The target is a bacterial DUF4160 domain-containing protein.

Target sequence: MPTICQFHGIIIVMYLRNKEHNPPHVHAITQDFEAPFLLATGEIMEGVFPPKAKTMVKKFILKYQRELEEMWETEHYKKLPLID

Starting minibinder sequence: SVLKAFAEFQNLVDDVIDSFDEDDDEADDLLDLLEEAVEAFRDLKKNGKSKKDVREFKRILRKLLRLVIKYAPDDEELQRKLRDVFRRLMRAV

Here is the predicted structure of the unmutated complex.
Amino acid sequence: MPTICQFHGIIIVMYLRNKEHNPPHVHAITQDFEAPFLLATGEIMEGVFPPKAKTMVKKFILKYQRELEEMWETEHYKKLPLID
Amino acid sequence: SVLKAFAEFQNLVDDVIDSFDEDDDEADDLLDLLEEAVEAFRDLKKNGKSKKDVREFKRILRKLLRLVIKYAPDDEELQRKLRDVFRRLMRAV
Repeated sequence: MPTICQFHGIIIVMYLRNKEHNPPHVHAITQDFEAPFLLATGEIMEGVFPPKAKTMVKKFILKYQRELEEMWETEHYKKLPLID
Repeated sequence: SVLKAFAEFQNLVDDVIDSFDEDDDEADDLLDLLEEAVEAFRDLKKNGKSKKDVREFKRILRKLLRLVIKYAPDDEELQRKLRDVFRRLMRAV
């Protein structure tokens, strides 16, 4: 499972799963929480996540939305730059 | 379940936070208290729902409800949803 980016104690990964069962998404992982985030909106799909980390994940997804959606479609993954 | 009810509560609190500008004190206050609540939830889950952790989580949730209702005074529907989810959450904890 490729790590797309890591920032502020948050790891962003895209799991190699059957794409037909899930909308395009990434998982954000902290020390104590993991949750899926929708690529289309940057919103959490389910579960509880620290609110400031949620904001950072949303900003990351929206900034790199095009690249992330391309990675999801092609399964050609690359690391993305850090965000502020 | 506690997870489901807390996730719903978090989403409603986020709606109130989103009604403010990023640098508003109200948004900061709510974000800080919500962060406290998420940390208390983590502790509750890690320690198997000890009496101490349950009391602490509930204490923070009551503070959070009071503050979020204070900051969303003109949205009666949202306030009703907040109170309903809060009651369900407190019952589940």

All structures and binding effects here are computed estimates that only experiments could confirm.

## Mutant 1

Would you keep or drop a mutant that swaps the starting binder's glutamate 22 to tyrosine and valine 38 to isoleucine?

Prediction: Drop it; binding suffers.

Val38, on the binder's second helix, nestles against target Phe33, Val48 and Pro50. The larger isoleucine loses Pro50, suggesting a poorer fit. Loop residue 22 gives up a glancing contact with target Lys59, and the salt bridge from binder Asp32 to target Lys52 also disappears.

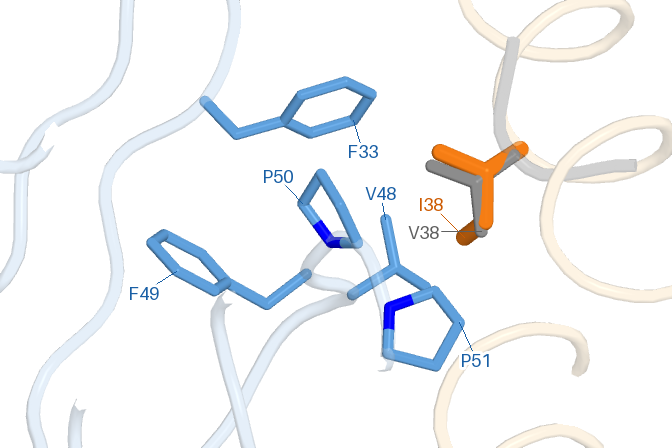
Valine 38 (gray) to isoleucine (orange), with target residues in blue, including Phe33, Val48 and Pro50. Each close-up shows one of several predicted models, with close polar atoms joined by dashes; a bond that most other predictions lack is treated as absent in the text.

## Mutant 2

With isoleucine 17 to valine and valine 38 to alanine, does the binder hold the target less or more avidly than the running best?

Prediction: Far less avidly.

No reliable binding arrangement emerges. Ile17, on the first helix, has no lasting target contact, so suspicion falls on alanine being too small to fill Val38's hydrophobic niche. The swap at 17 could also disturb the binder's own packing.

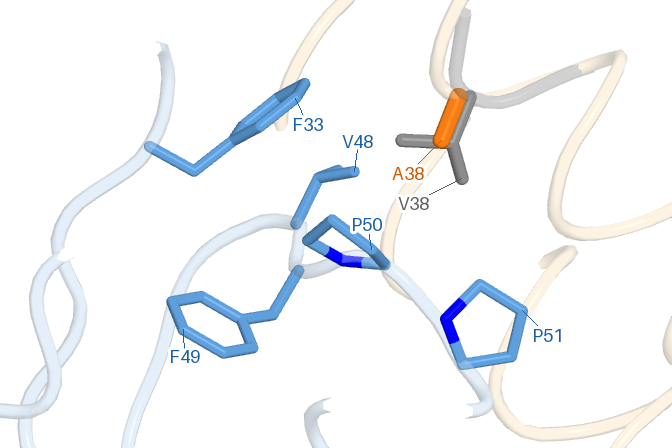
Valine 38 to alanine, overlaid on the earlier pose beside target Phe33, Val48 and Pro50.

## Mutant 3

In which direction do leucine 3 to glutamate and glutamate 35 to aspartate push binding?

Prediction: Nowhere; it stays about level.

Leu3, at the start of the first helix, rests on target Val48, which glutamate only grazes. On the second helix, Asp35 still meets target Pro51 but loses the hydrogen bond to the Lys52 backbone. Neither lost contact appears essential here, and the starting design remains the running best.

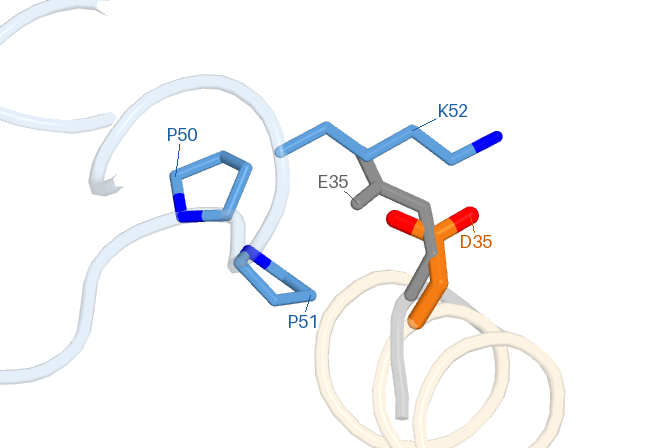
Glutamate 35 to aspartate, near target Pro50, Pro51 and Lys52.

## Mutant 4

Do alanine 7 to tyrosine and leucine 34 to tyrosine weaken or strengthen the binder's grip?

Prediction: They weaken it greatly.

Binder Ala7 lies against target Gly47, and binder Leu34 against target Pro51. With both tyrosines, the complex cannot be placed with confidence. A small residue facing a glycine lets backbones approach closely, so a large ring probably crowds that spot, though either tyrosine could be responsible.

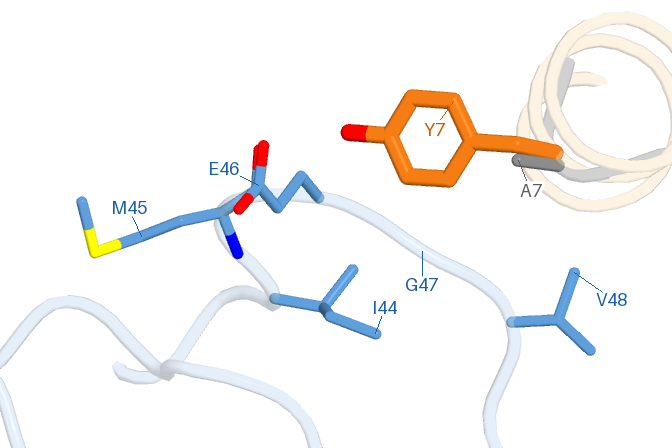
Alanine 7 to tyrosine, overlaid on the earlier pose along target Ile44 to Val48.

## Mutant 5

Would glutamine 10 to phenylalanine and aspartate 32 to glutamate hurt the binder's grip?

Prediction: Yes, severely.

Binder Gln10 hydrogen-bonds to the backbone of target Phe49, while binder Asp32 pairs with target Lys52. The mutant has no convincing docked structure. Glutamate preserves the charge, but a phenylalanine ring cannot replace the amide's hydrogen bond, making position 10 the likelier cause.

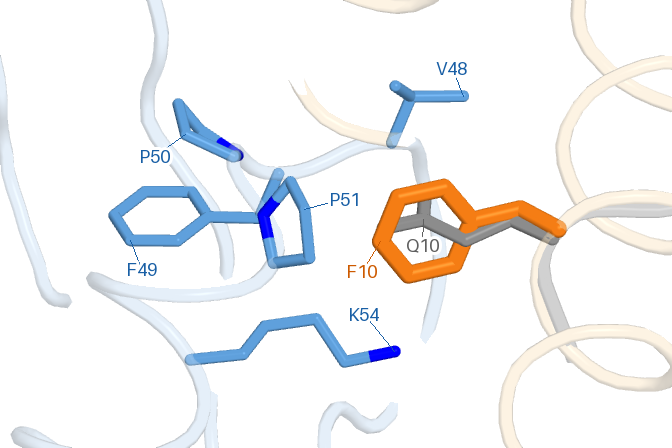
Glutamine 10 to phenylalanine, overlaid on the earlier pose near target Phe49, Pro51 and Lys54.

## Mutant 6

Claim: a mutant with leucine 3 to aspartate and phenylalanine 41 to glutamate binds about as well as the running best. True or false?

Prediction: False; it binds worse.

Phe41, on the binder's second helix, covers target Phe33 and Val48. Both new acids merely brush Val48, and they are poor partners for a nonpolar surface. Since mutant 3 tolerates an acid at position 3, the missing ring probably matters more.

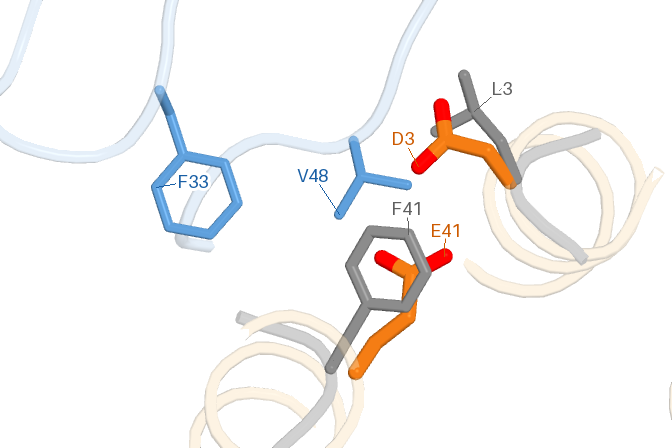
Phenylalanine 41 to glutamate and leucine 3 to aspartate, beside target Phe33 and Val48.

## Mutant 7

Would you keep or drop aspartate 32 to glutamate together with phenylalanine 41 to isoleucine?

Prediction: Drop them; binding declines.

Glu32 fails to hold the salt bridge to target Lys52, Ile41 leaves target Phe33 and Val48, and binder Leu3 also slips off Val48. Hydrophobicity alone seems insufficient at 41, where the ring's reach may count, but the lost bridge could share the blame.

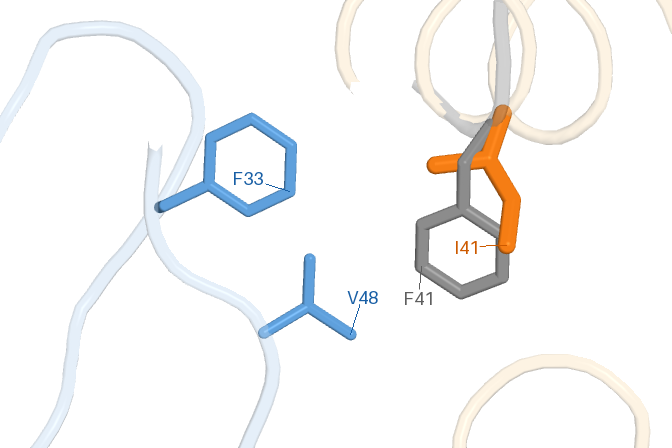
Phenylalanine 41 to isoleucine, with target Phe33 and Val48.

## Mutant 8

With leucine 34 to glycine and glutamate 35 to aspartate, does the binder hold on less or more avidly than the running best?

Prediction: More avidly.

Gly34 hardly meets target Pro51, while Asp35 shifts from Pro51 to lie against Lys52 and hydrogen-bonds to its backbone. Binder Gln10 gains packing and a hydrogen bond with target Lys54, although binder Phe41 leaves Val48 and binder Asp18 nears the like-charged target Glu43.

Glycine usually destabilizes helices, but removing bulk may let this one settle better on the target. Asp35 brings no gain in mutant 3, which points to the glycine or the combination. This becomes the running best.

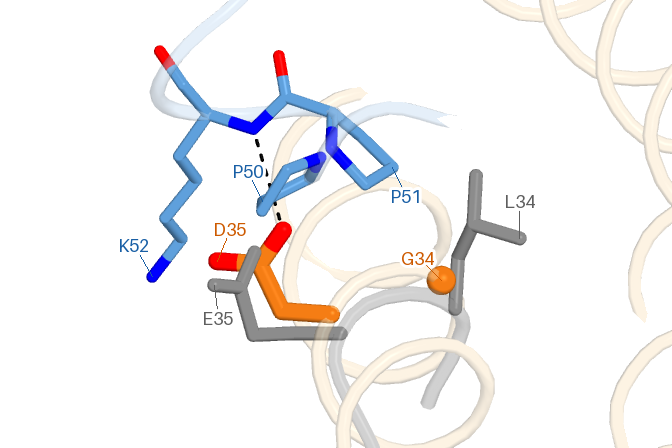
Glutamate 35 to aspartate and leucine 34 to glycine, beside target Pro50, Pro51 and Lys52.

## Mutant 9

Which way do alanine 7 to glycine and aspartate 15 to arginine move binding?

Prediction: Neither way; it barely shifts.

Gly7 only skims target Gly47 and Val48, and position 15, on the first helix, stays clear of the target. Binder Gln10 trades its contacts with Lys54 for packing on Val48. Position 7 seems to tolerate shrinking, but the swaps are not carried forward.

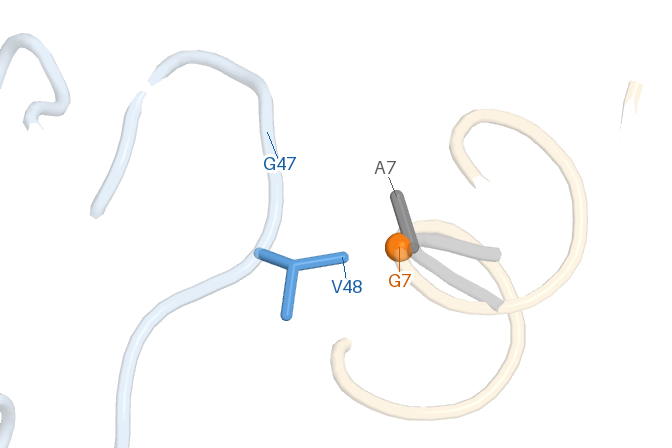
Alanine 7 to glycine, opposite target Gly47 and Val48.

## Mutant 10

Do serine 50 to alanine and valine 68 to alanine loosen or tighten the grip?

Prediction: Neither; it is essentially unchanged.

Binder Ser50 sits in a loop and Val68 on the third helix. Neither position makes a lasting target contact before or after, which fits the flat result. The running best stands.

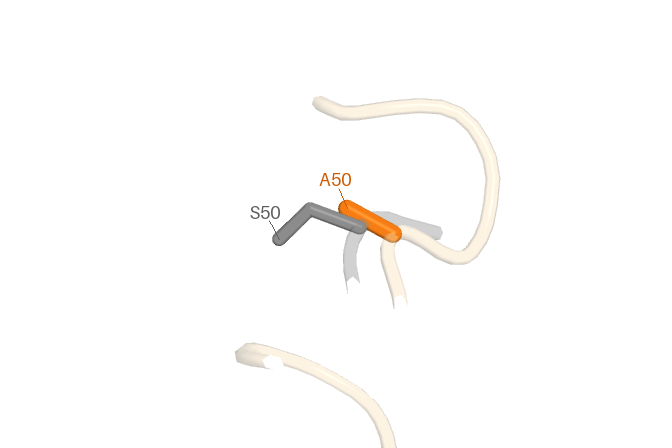
Serine 50 to alanine, with no target residue near enough to draw.

## Mutant 11

Would glutamate 22 to aspartate and leucine 31 to glutamine harm binding?

Prediction: Yes, they would weaken it.

In the running best, binder Glu22 forms a salt bridge with target Lys59, and aspartate preserves it. On the second helix, Gln31 keeps leucine's packing on target Pro51 and Lys52 and adds a hydrogen bond to Thr55. Binder Asp28 also pairs with Lys52, and Phe41 regains Val48. These contacts do not explain the decline; perhaps burying a polar amide costs more than it returns.

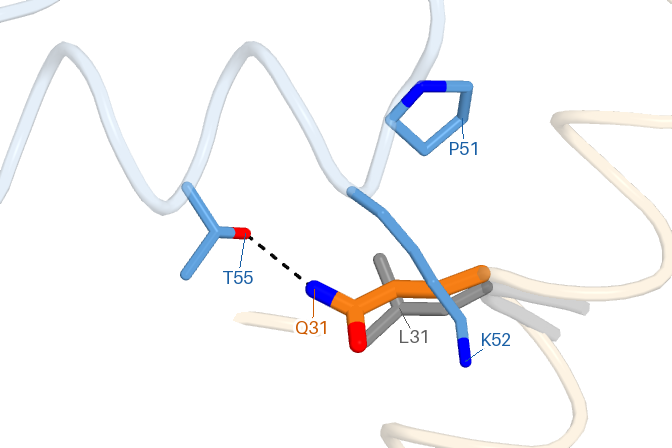
Leucine 31 to glutamine, with target Pro51, Lys52 and Thr55.

## Mutant 12

Claim: glutamine 10 to phenylalanine plus leucine 31 to isoleucine leaves binding about equal to the running best. True or false?

Prediction: False; binding is much worse.

No trustworthy arrangement is found. Phenylalanine cannot make Gln10's hydrogen bonds to target Phe49 and Lys54, echoing mutant 5. Isoleucine stays hydrophobic, though its branching might fit target Pro51 and Lys52 less well.

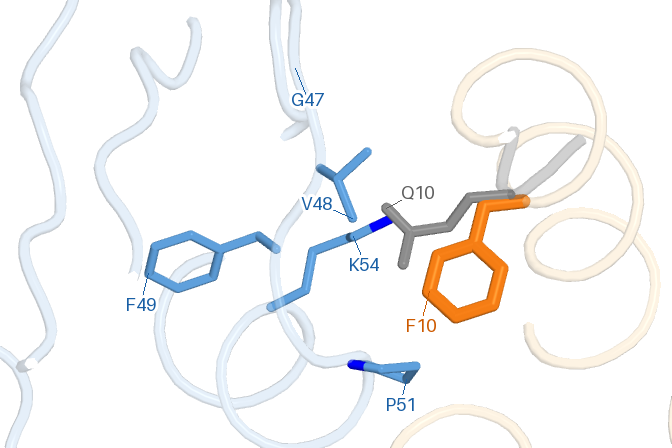
Glutamine 10 to phenylalanine, near target Val48, Phe49 and Lys54.

## Mutant 13

Would you keep or drop asparagine 11 to leucine with aspartate 18 to serine?

Prediction: Drop them; binding suffers badly.

On the binder's first helix, Asn11 only grazes target Ile44, and Asp18 lies near target Glu43. Adding a hydrophobic partner and removing a repulsion both sound helpful, yet the mutant finds no dependable placement. The earlier contacts offer no explanation.

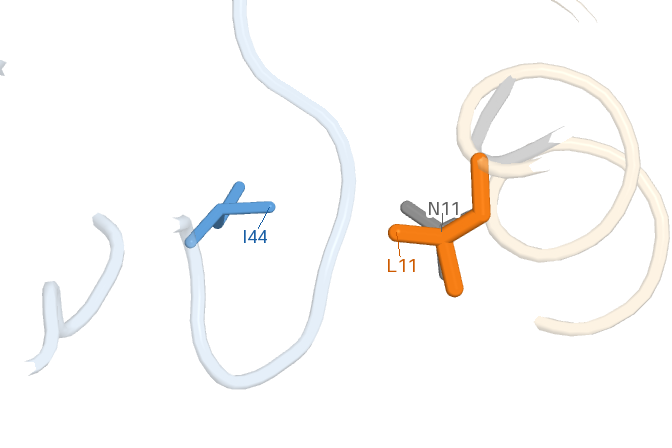
Asparagine 11 to leucine, overlaid on the earlier pose beside target Ile44.

## Mutant 14

Does a mutant with glutamine 10 to phenylalanine and asparagine 11 to aspartate bind less or more avidly than the running best?

Prediction: Much less avidly.

Phe10 leans on target Pro51, but the hydrogen bonds to Phe49 and Lys54 are gone, and Asp11 loses the faint touch on Ile44. Ring packing seems a poor substitute for glutamine's polar contacts.

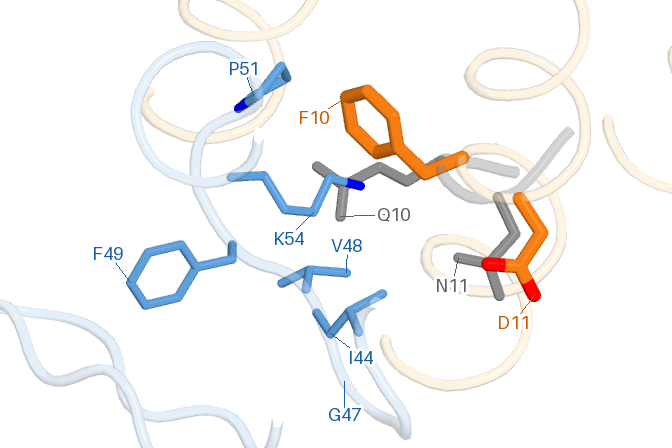
Glutamine 10 to phenylalanine and asparagine 11 to aspartate, near target Ile44, Phe49, Pro51 and Lys54.

## Mutant 15

In which direction do glutamine 10 to methionine and aspartate 35 to glycine push binding?

Prediction: Steeply downward.

Met10 just skims target Pro51 and Lys54, and Gly35 just skims Pro51. The hydrogen bonds to the Phe49 and Lys52 backbones vanish, though binder Phe41 regains Val48. Methionine is close to glutamine in size, suggesting that the amide matters, but consecutive glycines at 34 and 35 may also loosen the helix.

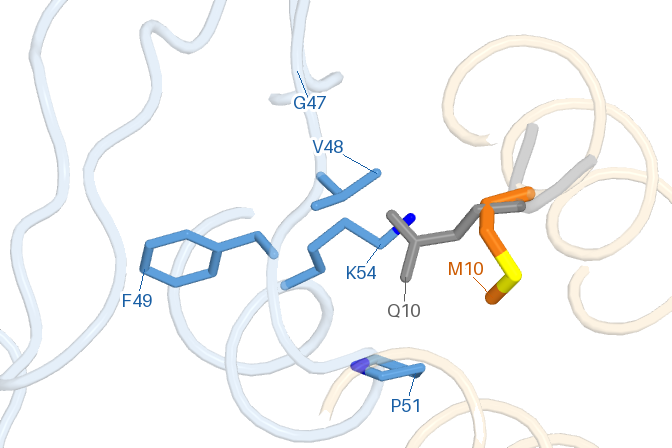
Glutamine 10 to methionine, near target Phe49, Pro51 and Lys54.

## Mutant 16

Do aspartate 14 to glutamine and aspartate 32 to glutamate weaken or strengthen the grip?

Prediction: They weaken it.

Asp14, on the binder's first helix, forms a salt bridge with target Lys54. Neutral glutamine scarcely reaches that lysine, and binder Gln10 loses its hydrogen bond to it too. Glu32 keeps its bridge to Lys52 here, so the missing charge at 14 is the more plausible cause.

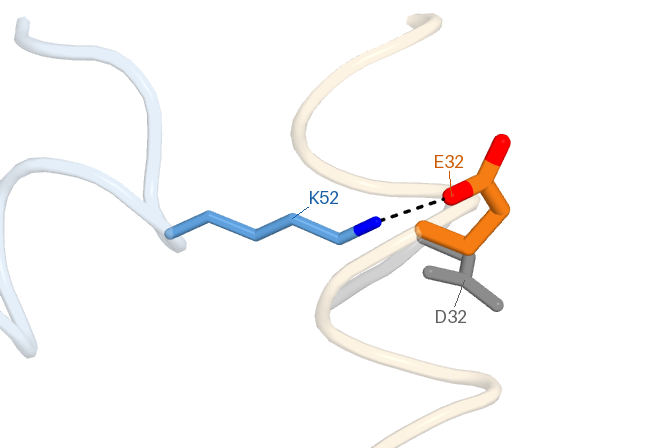
Aspartate 32 to glutamate, beside target Lys52.

## Mutant 17

Would leucine 3 to glutamate and aspartate 15 to arginine hurt the binder's grip?

Prediction: No, they would improve it.

Glu3 retains only a light touch on target Val48, and Arg15 makes no lasting target contact. Binder Gln10 and Phe41 now pack against Val48, while Gln10 leaves Lys54 and binder Arg42 leaves target Phe33.

Each swap appears earlier in a mutant with little effect, so neither earns sole credit. The gain may be indirect, perhaps from better seating around Val48. This becomes the running best.

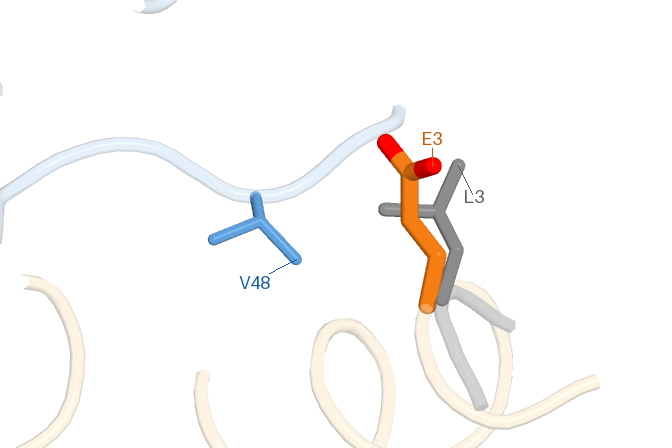
Leucine 3 to glutamate, beside target Val48.

## Mutant 18

Claim: aspartate 14 to glutamate plus aspartate 35 to glutamate binds about as well as the running best. True or false?

Prediction: False; it binds worse.

Glu14 keeps the bridge to target Lys54 but approaches target Glu43, while binder Asp18 is no longer close to that acid. Glu35 keeps its contacts with Lys52 and adds Pro51. With little visibly lost, the cause is uncertain; the longer acids may pay for extra flexibility or for the new repulsion.

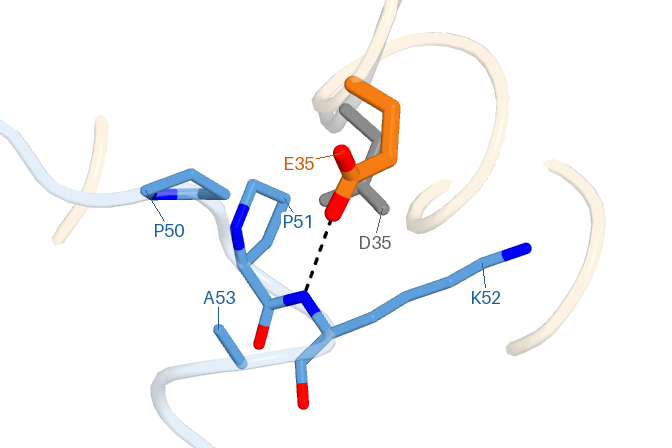
Aspartate 35 to glutamate, along target Pro50 to Ala53.

## What this target wants

The overall best is mutant 17, predicted to bind far better than the start, with a confidently modelled interface. It carries leucine 3 to glutamate, aspartate 15 to arginine, leucine 34 to glycine and glutamate 35 to aspartate.

Final sequence: SVEKAFAEFQNLVDRVIDSFDEDDDEADDLLDLGDEAVEAFRDLKKNGKSKKDVREFKRILRKLLRLVIKYAPDDEELQRKLRDVFRRLMRAV

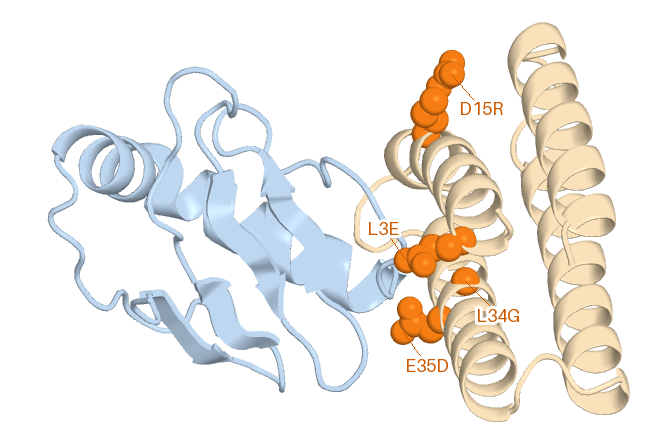
The final complex, with the target pale blue, the binder pale orange and side chains changed from the start as orange spheres.

Because the swaps come in pairs, lessons about single positions remain inferences. The predictions favor hydrophobic cover for target Phe33, Val48, Pro50 and Pro51, supplied by binder Phe6, Leu31, Val38 and Phe41. They favor small residues at binder positions 7 and 34, facing target Gly47 and Pro51.

They also favor polar partners for the target's backbone: Gln10 for Phe49 and Asp35 for Lys52. Short acids at binder positions 14 and 32 meet target Lys54 and Lys52, while binder Arg42 pairs with target Asp32.

The changes to avoid, by these predictions, are replacing Gln10 with a nonpolar residue, crowding positions 7 and 34, resizing Val38, removing the ring at 41, and neutralizing or lengthening the acid at 14.